# Minibinder replacements against RaiA

The target is the ribosome-associated translation inhibitor RaiA from the Parcubacteria group.

Target sequence: MNIMISGKDFSLTPALKAFVEIKIQKLFHLAPSIQSAKVELDVDRNKHKGDIFRAEISVVMRGTALKAGDKSEHMQSAILRSIEKLSRRVTTLKEKNISSHKRQ

Starting binder sequence: DDEKELFWVLFVLIKDDFEDARKEDLSSAVYGEMEAVKRAFEKNGIDISEEEYGELFREAIELVLEQ

In silico complex, binder last:
Amino acid sequence: MNIMISGKDFSLTPALKAFVEIKIQKLFHLAPSIQSAKVELDVDRNKHKGDIFRAEISVVMRGTALKAGDKSEHMQSAILRSIEKLSRRVTTLKEKNISSHKRQ
Amino acid sequence: DDEKELFWVLFVLIKDDFEDARKEDLSSAVYGEMEAVKRAFEKNGIDISEEEYGELFREAIELVLEQ
Repeated sequence: MNIMISGKDFSLTPALKAFVEIKIQKLFHLAPSIQSAKVELDVDRNKHKGDIFRAEISVVMRGTALKAGDKSEHMQSAILRSIEKLSRRVTTLKEKNISSHKRQ
Repeated sequence: DDEKELFWVLFVLIKDDFEDARKEDLSSAVYGEMEAVKRAFEKNGIDISEEEYGELFREAIELVLEQ
């Protein structure tokens, strides 16, 4: 599986990169049909307090792009919240496909 | 510093697993991940001995349990 991680105005450390990959691996385990993931990390340089860290995560699943993002005072928290939102959307898509397939 | 960030990453990973697993599965879920997390660190160029990693992992677990 292909995971692309980029930082805009933000230094991506090896530890943070490992963190993202671990969490994305868990998402792939939940939904093996995920083909790729893209993680974009950013910092709002116009602010120095509050929710200045932003994470946006997108996956391609059976040709469909699903995306979620969030902001936080900590980059790890922004990443976790984004993954939680994305995981719910992935689960919802899986359940809808199963239900509609069984209906005639 | 790199070691403090590594500890924080471990702490957040373990805390997230703790909240998901509830207490009845904690030891099995957390220690089962230990090797996979170490491999992810090594893949990303984090060079840490098994002894150092084990100490950080145990410290992170102890901190989560204090929460």

All structures and binding outcomes here come from computational prediction, not from measurement.

## Contacts along both binder helices

The first candidate puts isoleucine in place of Leu13, glutamate in place of Asp17 and serine in place of Glu33. Predicted affinity is about level with the starting baseline, which stays. Ile13 keeps the target's Phe19 but loses Ile22 and Lys23. Glu17 still pairs with target Lys26, while Ser33 cannot. New packing by binder Leu6 and Asp16 may compensate.

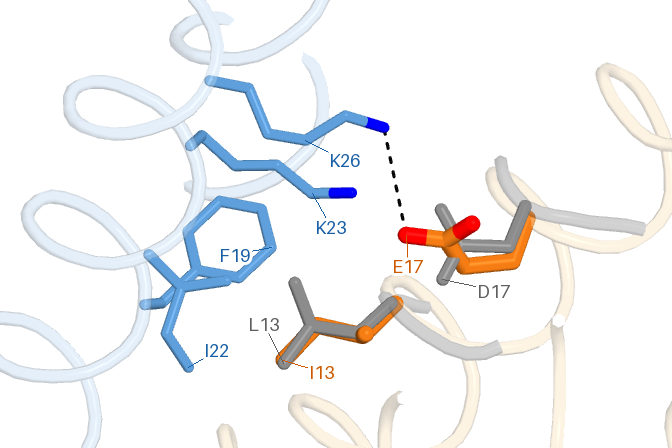
Ile13 and Glu17 near target Phe19, Ile22, Lys23 and Lys26, with old side chains gray, new ones orange and target residues blue. Here and below, any dashes link polar atoms that lie close in one sampled model; the text counts only contacts that most of the models share.

Tyrosine in place of Leu6, glutamine in place of Ala40 and arginine in place of Ile46 are together predicted to impair binding severely. No reliable complex emerges. Ala40 and Ile46 provide nonpolar contact with target Ile22, Pro14 and Ala15, which polar replacements may disturb, but no single cause is isolated.

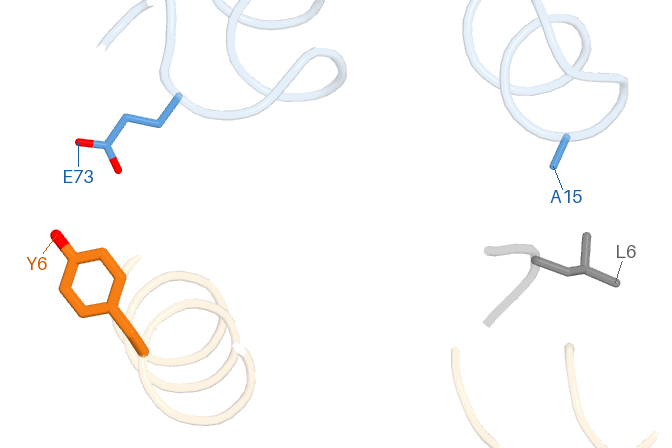
Tyrosine in place of Leu6, overlaid on the baseline's pose near target Ala15 and Glu73.

With only valine in place of Ala40, predicted affinity is far lower. Alanine rests against target Ile22 from helix 2, whereas the valine candidate has no dependable placement. Valine may fit poorly among these particular neighbors, though the contacts do not show why.

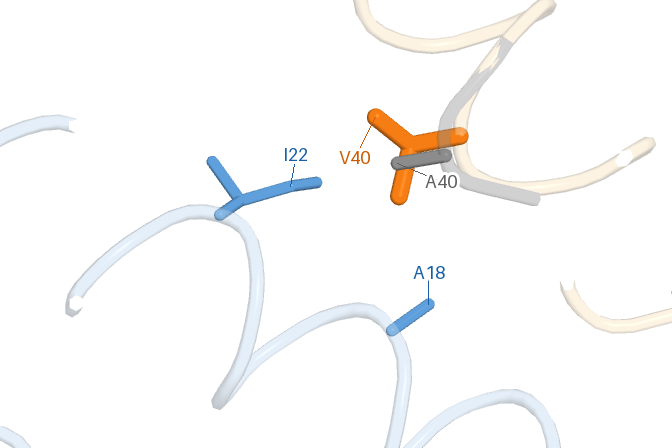
Valine in place of Ala40, with target Ala18 and Ile22.

The next candidate combines glutamine in place of Glu5, tryptophan in place of Phe41 and aspartate in place of Lys43. It is computed to be highly unfavorable, and its docking is uncertain. Aspartate would face target Glu21 with a like charge where lysine forms a salt bridge, and tryptophan could crowd target Ala18. Any of the three may contribute.

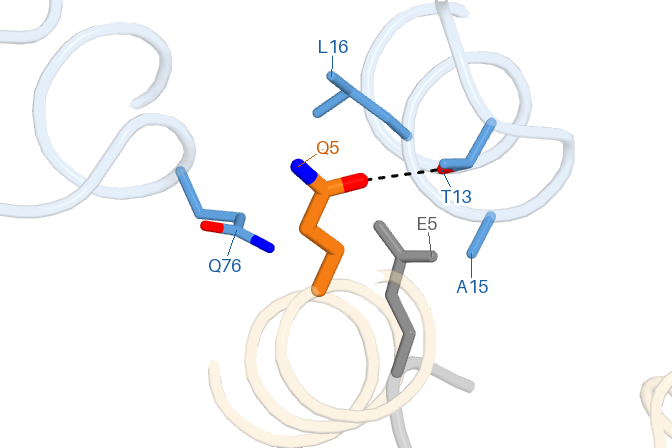
Glutamine in place of Glu5, with target Thr13, Ala15, Leu16 and Gln76.

Tryptophan in place of Ala36 is predicted to be deleterious. This helix 2 alanine has no persistent target contact, and the large ring leaves the binding arrangement unresolved, perhaps for lack of room.

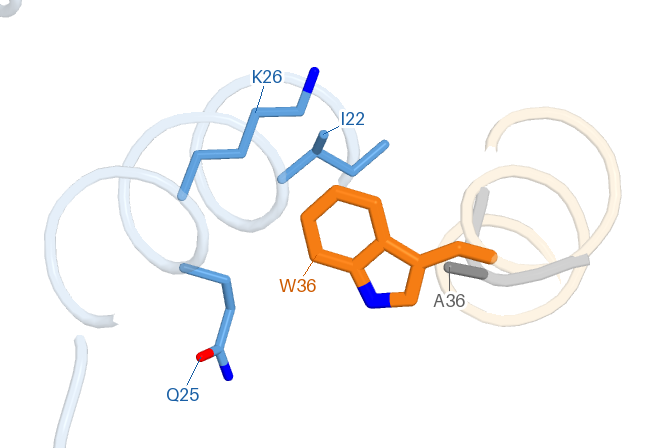
Tryptophan in place of Ala36, with target Ile22, Gln25 and Lys26.

## Early helix 1 and the residues across from it

Tyrosine in place of Trp8 is predicted to improve binding. On helix 1, tryptophan lies against target Gln76, while tyrosine touches both Gln76 and the loop residue His74. The smaller ring with its hydroxyl may suit this polar patch better. This candidate becomes the baseline.

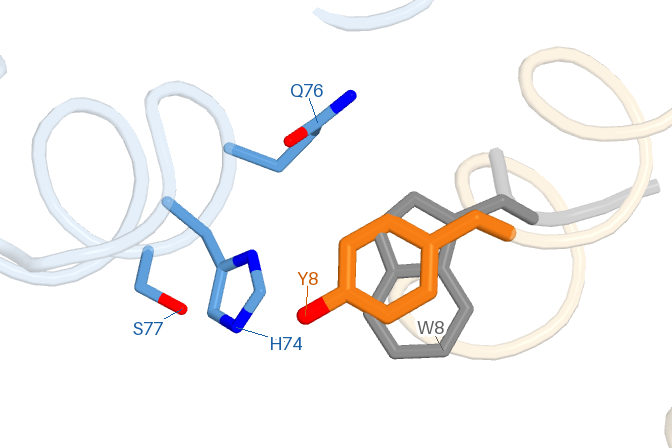
Tyrosine in place of Trp8, with target His74, Gln76 and Ser77.

For glutamine in place of Glu5, leucine in place of Val37 and valine in place of Ala40, predicted affinity is much lower. The model cannot place the binder with confidence. Both side chains facing target Ile22 change along with the hydrogen-bond partner of target Thr13, so their effects cannot be separated.

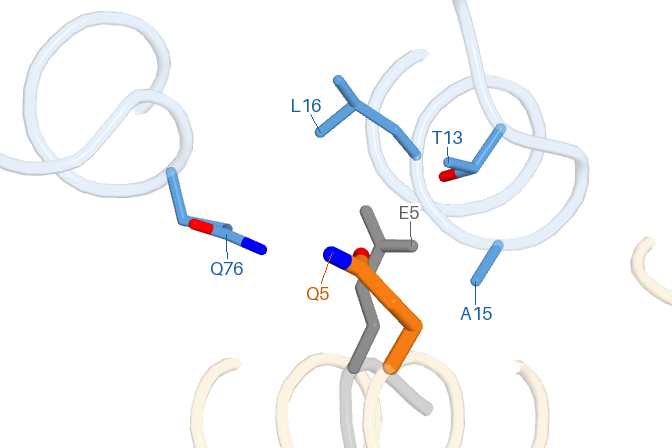
Glutamine in place of Glu5, with target Thr13, Ala15, Leu16 and Gln76.

Serine in place of Asn44 is computed to be unfavorable. Near the end of helix 2, asparagine packs against target Pro14, Lys17 and Ala18 and hydrogen-bonds to Glu21. Serine only grazes them, suggesting that it is too short.

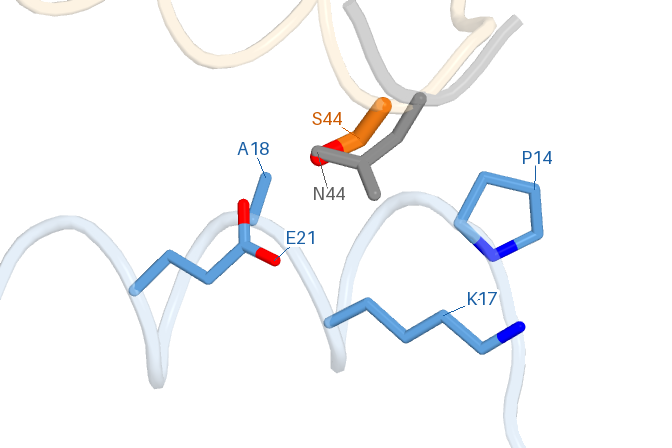
Serine in place of Asn44, with target Pro14, Lys17, Ala18 and Glu21.

Aspartate in place of Glu5, with alanine in place of both Asp16 and Glu33, is predicted to be strongly deleterious. No trustworthy pose results. The alanines cannot maintain the salt bridges to target Lys23 and Lys26, and the shorter aspartate may not reach target Thr13.

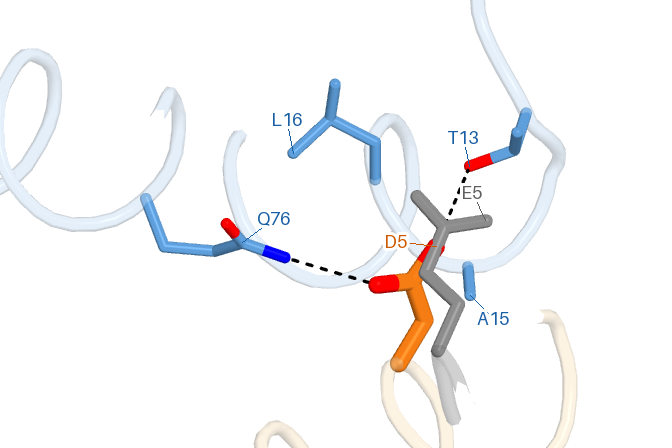
Aspartate in place of Glu5, with target Thr13, Ala15, Leu16 and Gln76.

Predicted affinity is far lower with alanine in place of Val9. From helix 1, valine spans target Ala15 and Phe19, but alanine reaches only Phe19. Removing two methyl groups probably leaves a gap in the hydrophobic center of the interface.

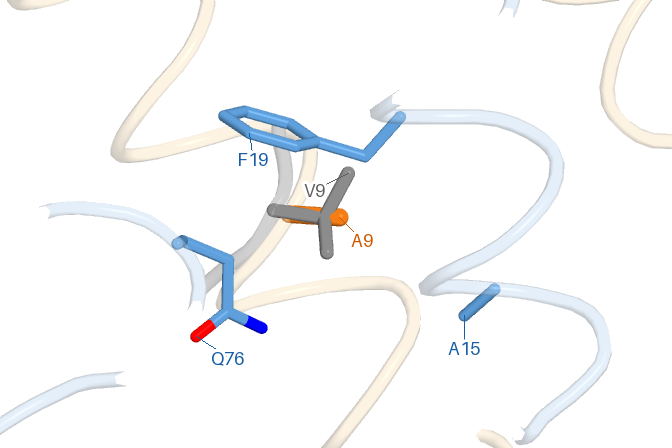
Alanine in place of Val9, with target Ala15, Phe19 and Gln76.

On its own, glutamine in place of Glu5 is predicted to impair binding. It retains contact with target Ala15 but loses the hydrogen bond and packing with Thr13, and binder Tyr8 loses target His74. A carboxylate appears to anchor this end of helix 1 better than a neutral amide. The baseline keeps Glu5.

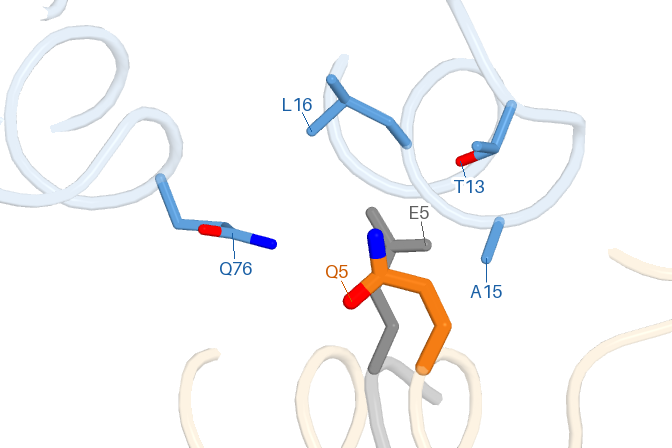
Glutamine in place of Glu5, with target Thr13, Ala15, Leu16 and Gln76.

## Around target Glu21 and Ile22

Tryptophan in place of Val37, valine in place of Ala40 and arginine in place of Lys43 are together computed to be highly favorable. Trp37 keeps the contact with target Ile22, Val40 extends to Ala18 and Glu21 as well as Ile22, and Arg43 preserves the salt bridge to Glu21. Binder Phe41 gains target Ile22 and binder Val12 gains target Gln76, although the Glu33 bridge to target Lys26 disappears.

Since Val40 alone is predicted to be strongly deleterious in the starting design, its effect evidently depends on its surroundings. Trp37 may help helix 2 settle so that valine fits. All three replacements enter the baseline.

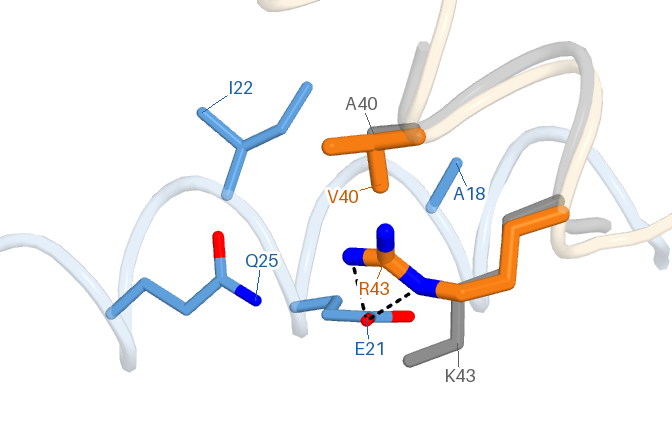
Valine in place of Ala40 and arginine in place of Lys43, with target Ala18, Glu21, Ile22 and Gln25.

A candidate with tyrosine in place of both Asp16 and Val40, and isoleucine in place of Asn44, has far lower predicted affinity. Its orientation is undetermined. These replacements remove the groups that make a salt bridge to target Lys23 and a hydrogen bond to Glu21, and Tyr40 may be too bulky beside target Ile22.

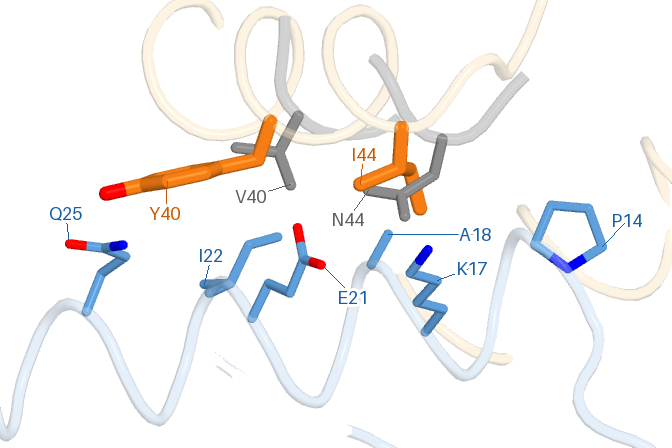
Isoleucine in place of Asn44 and tyrosine in place of Val40, with target Pro14, Lys17, Ala18, Glu21, Ile22 and Gln25.

Glutamate in place of Asp17, serine in place of Arg43 and methionine in place of Ile46 are predicted to be neutral as a set, and the baseline stays. Glu17 bridges only to target Lys26, where aspartate also reaches Lys23. Ser43 gives up the salt bridge to target Glu21, while Met46 in the loop still covers target Pro14 and Ala15. The bridge from position 43 seems dispensable in this combination.

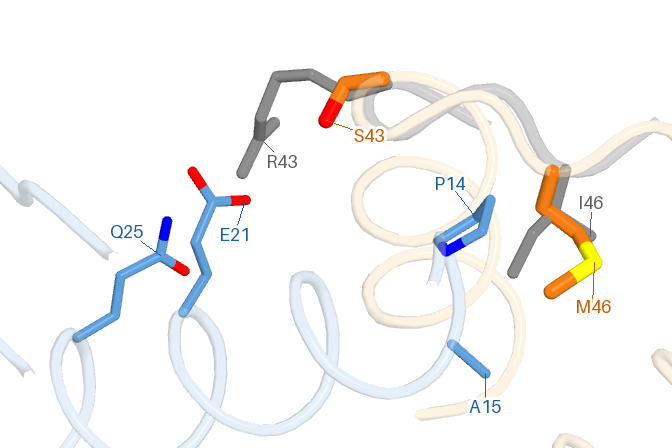
Methionine in place of Ile46 and serine in place of Arg43, with target Pro14, Ala15, Glu21 and Gln25.

With threonine in place of Tyr8, leucine in place of Val9 and lysine in place of Asn44, predicted affinity is essentially unchanged. Thr8 hardly reaches target Gln76, but Leu9 adds target Leu16 to Ala15 and Phe19. Lys44 adds target Pro14 and forms a salt bridge with Glu21. Gains may offset losses, and none of these replacements is carried forward.

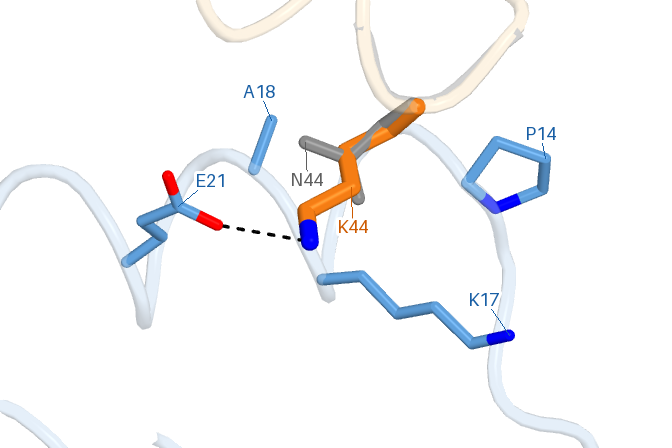
Lysine in place of Asn44, with target Pro14, Lys17, Ala18 and Glu21.

Lysine in place of Arg43 is predicted to be neutral, so arginine remains. Either cation pairs with target Glu21, although binder Val12 and Val40 lose their respective contacts with target Gln76 and Glu21. This suggests that the earlier large gain comes mainly from positions 37 and 40 together.

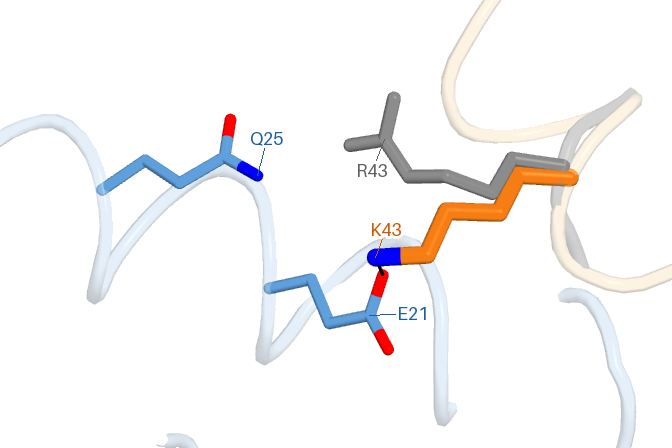
Lysine in place of Arg43, with target Glu21 and Gln25.

## The contact face of helix 1

Glutamate in place of Asp17, now alone, leaves predicted affinity about the same, and the baseline holds. The longer acid keeps target Lys26 and releases Lys23. Binder Asp16 also pairs with Lys23, which may explain the tolerance.

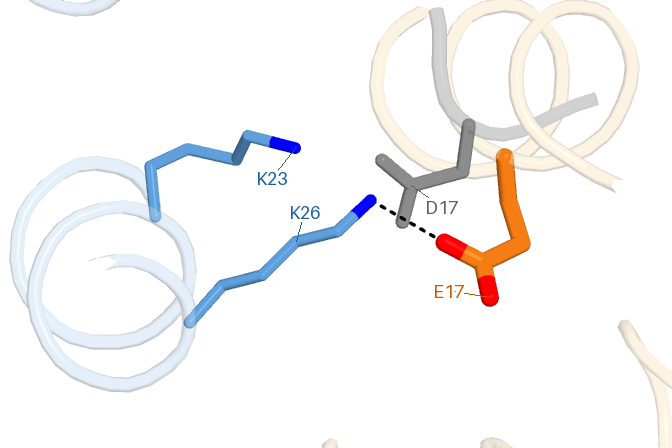
Glutamate in place of Asp17, with target Lys23 and Lys26.

Lysine in place of Glu5, glutamate in place of Tyr8 and leucine in place of Asp16 are computed to be very unfavorable. No credible complex forms in the model. The set removes the carboxylates facing target Thr13 and Lys23 and the ring against Gln76, so several losses may combine.

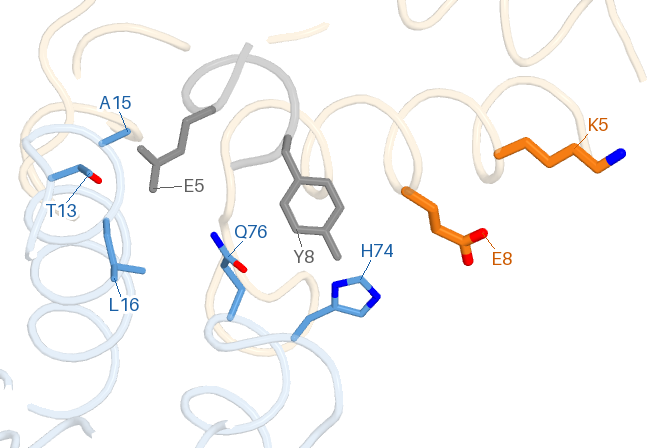
Lysine in place of Glu5 and glutamate in place of Tyr8, overlaid on the baseline's pose near target Thr13, Ala15, Leu16, His74 and Gln76.

Tryptophan in place of Leu13 is predicted to impair binding greatly. Leucine nestles among target Phe19, Ile22 and Lys23, whereas the tryptophan candidate finds no convincing fit. Since isoleucine is tolerated in an earlier combination, excess bulk is a plausible cause.

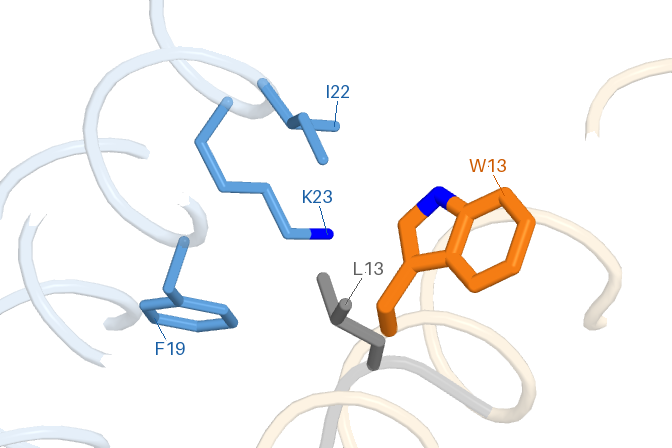
Tryptophan in place of Leu13, with target Phe19, Ile22 and Lys23.

## What the target favors

The best design overall carries Tyr8, Trp37, Val40 and Arg43. Its modelled interface is confident, and its predicted affinity is far higher than that of the starting design.

Final binder sequence: DDEKELFYVLFVLIKDDFEDARKEDLSSAVYGEMEAWKRVFERNGIDISEEEYGELFREAIELVLEQ

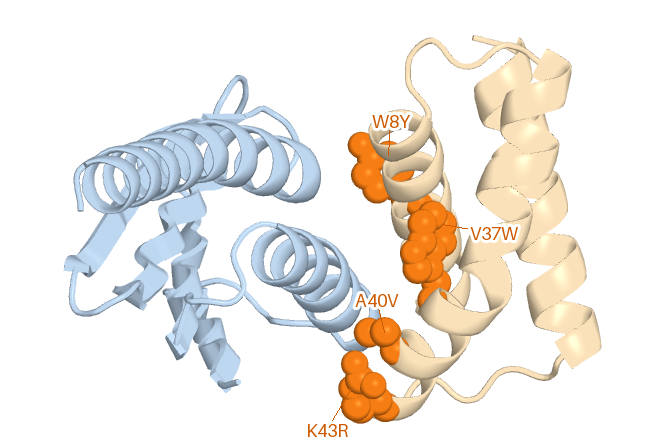
The final complex, with the target pale blue, the binder pale orange and side chains that differ from the start as orange spheres.

The predictions favor closely fitted hydrophobic packing over target Ala15, Ala18, Phe19 and Ile22. On binder helix 1, this means a medium aliphatic side chain at positions 9 and 13, supported by Val12. On helix 2, it means Trp37 and Val40 together, beside Phe41. Isoleucine, or methionine in one combination, serves at position 46 against target Pro14 and Ala15.

Around this core, the predictions favor binder Glu5 for target Thr13, tyrosine over tryptophan at position 8 beside target Gln76, and a polar side chain at position 44 long enough to reach target Glu21. Acids at binder positions 16 and 17 complement target Lys23 and Lys26, though position 16 is never changed alone. Either acid serves at 17, and either lysine or arginine at 43.

The predictions argue against alanine at binder position 9, serine at 44, glutamine at 5, tryptophan at 13 or 36, and valine at 40 without a suitable neighbor at 37.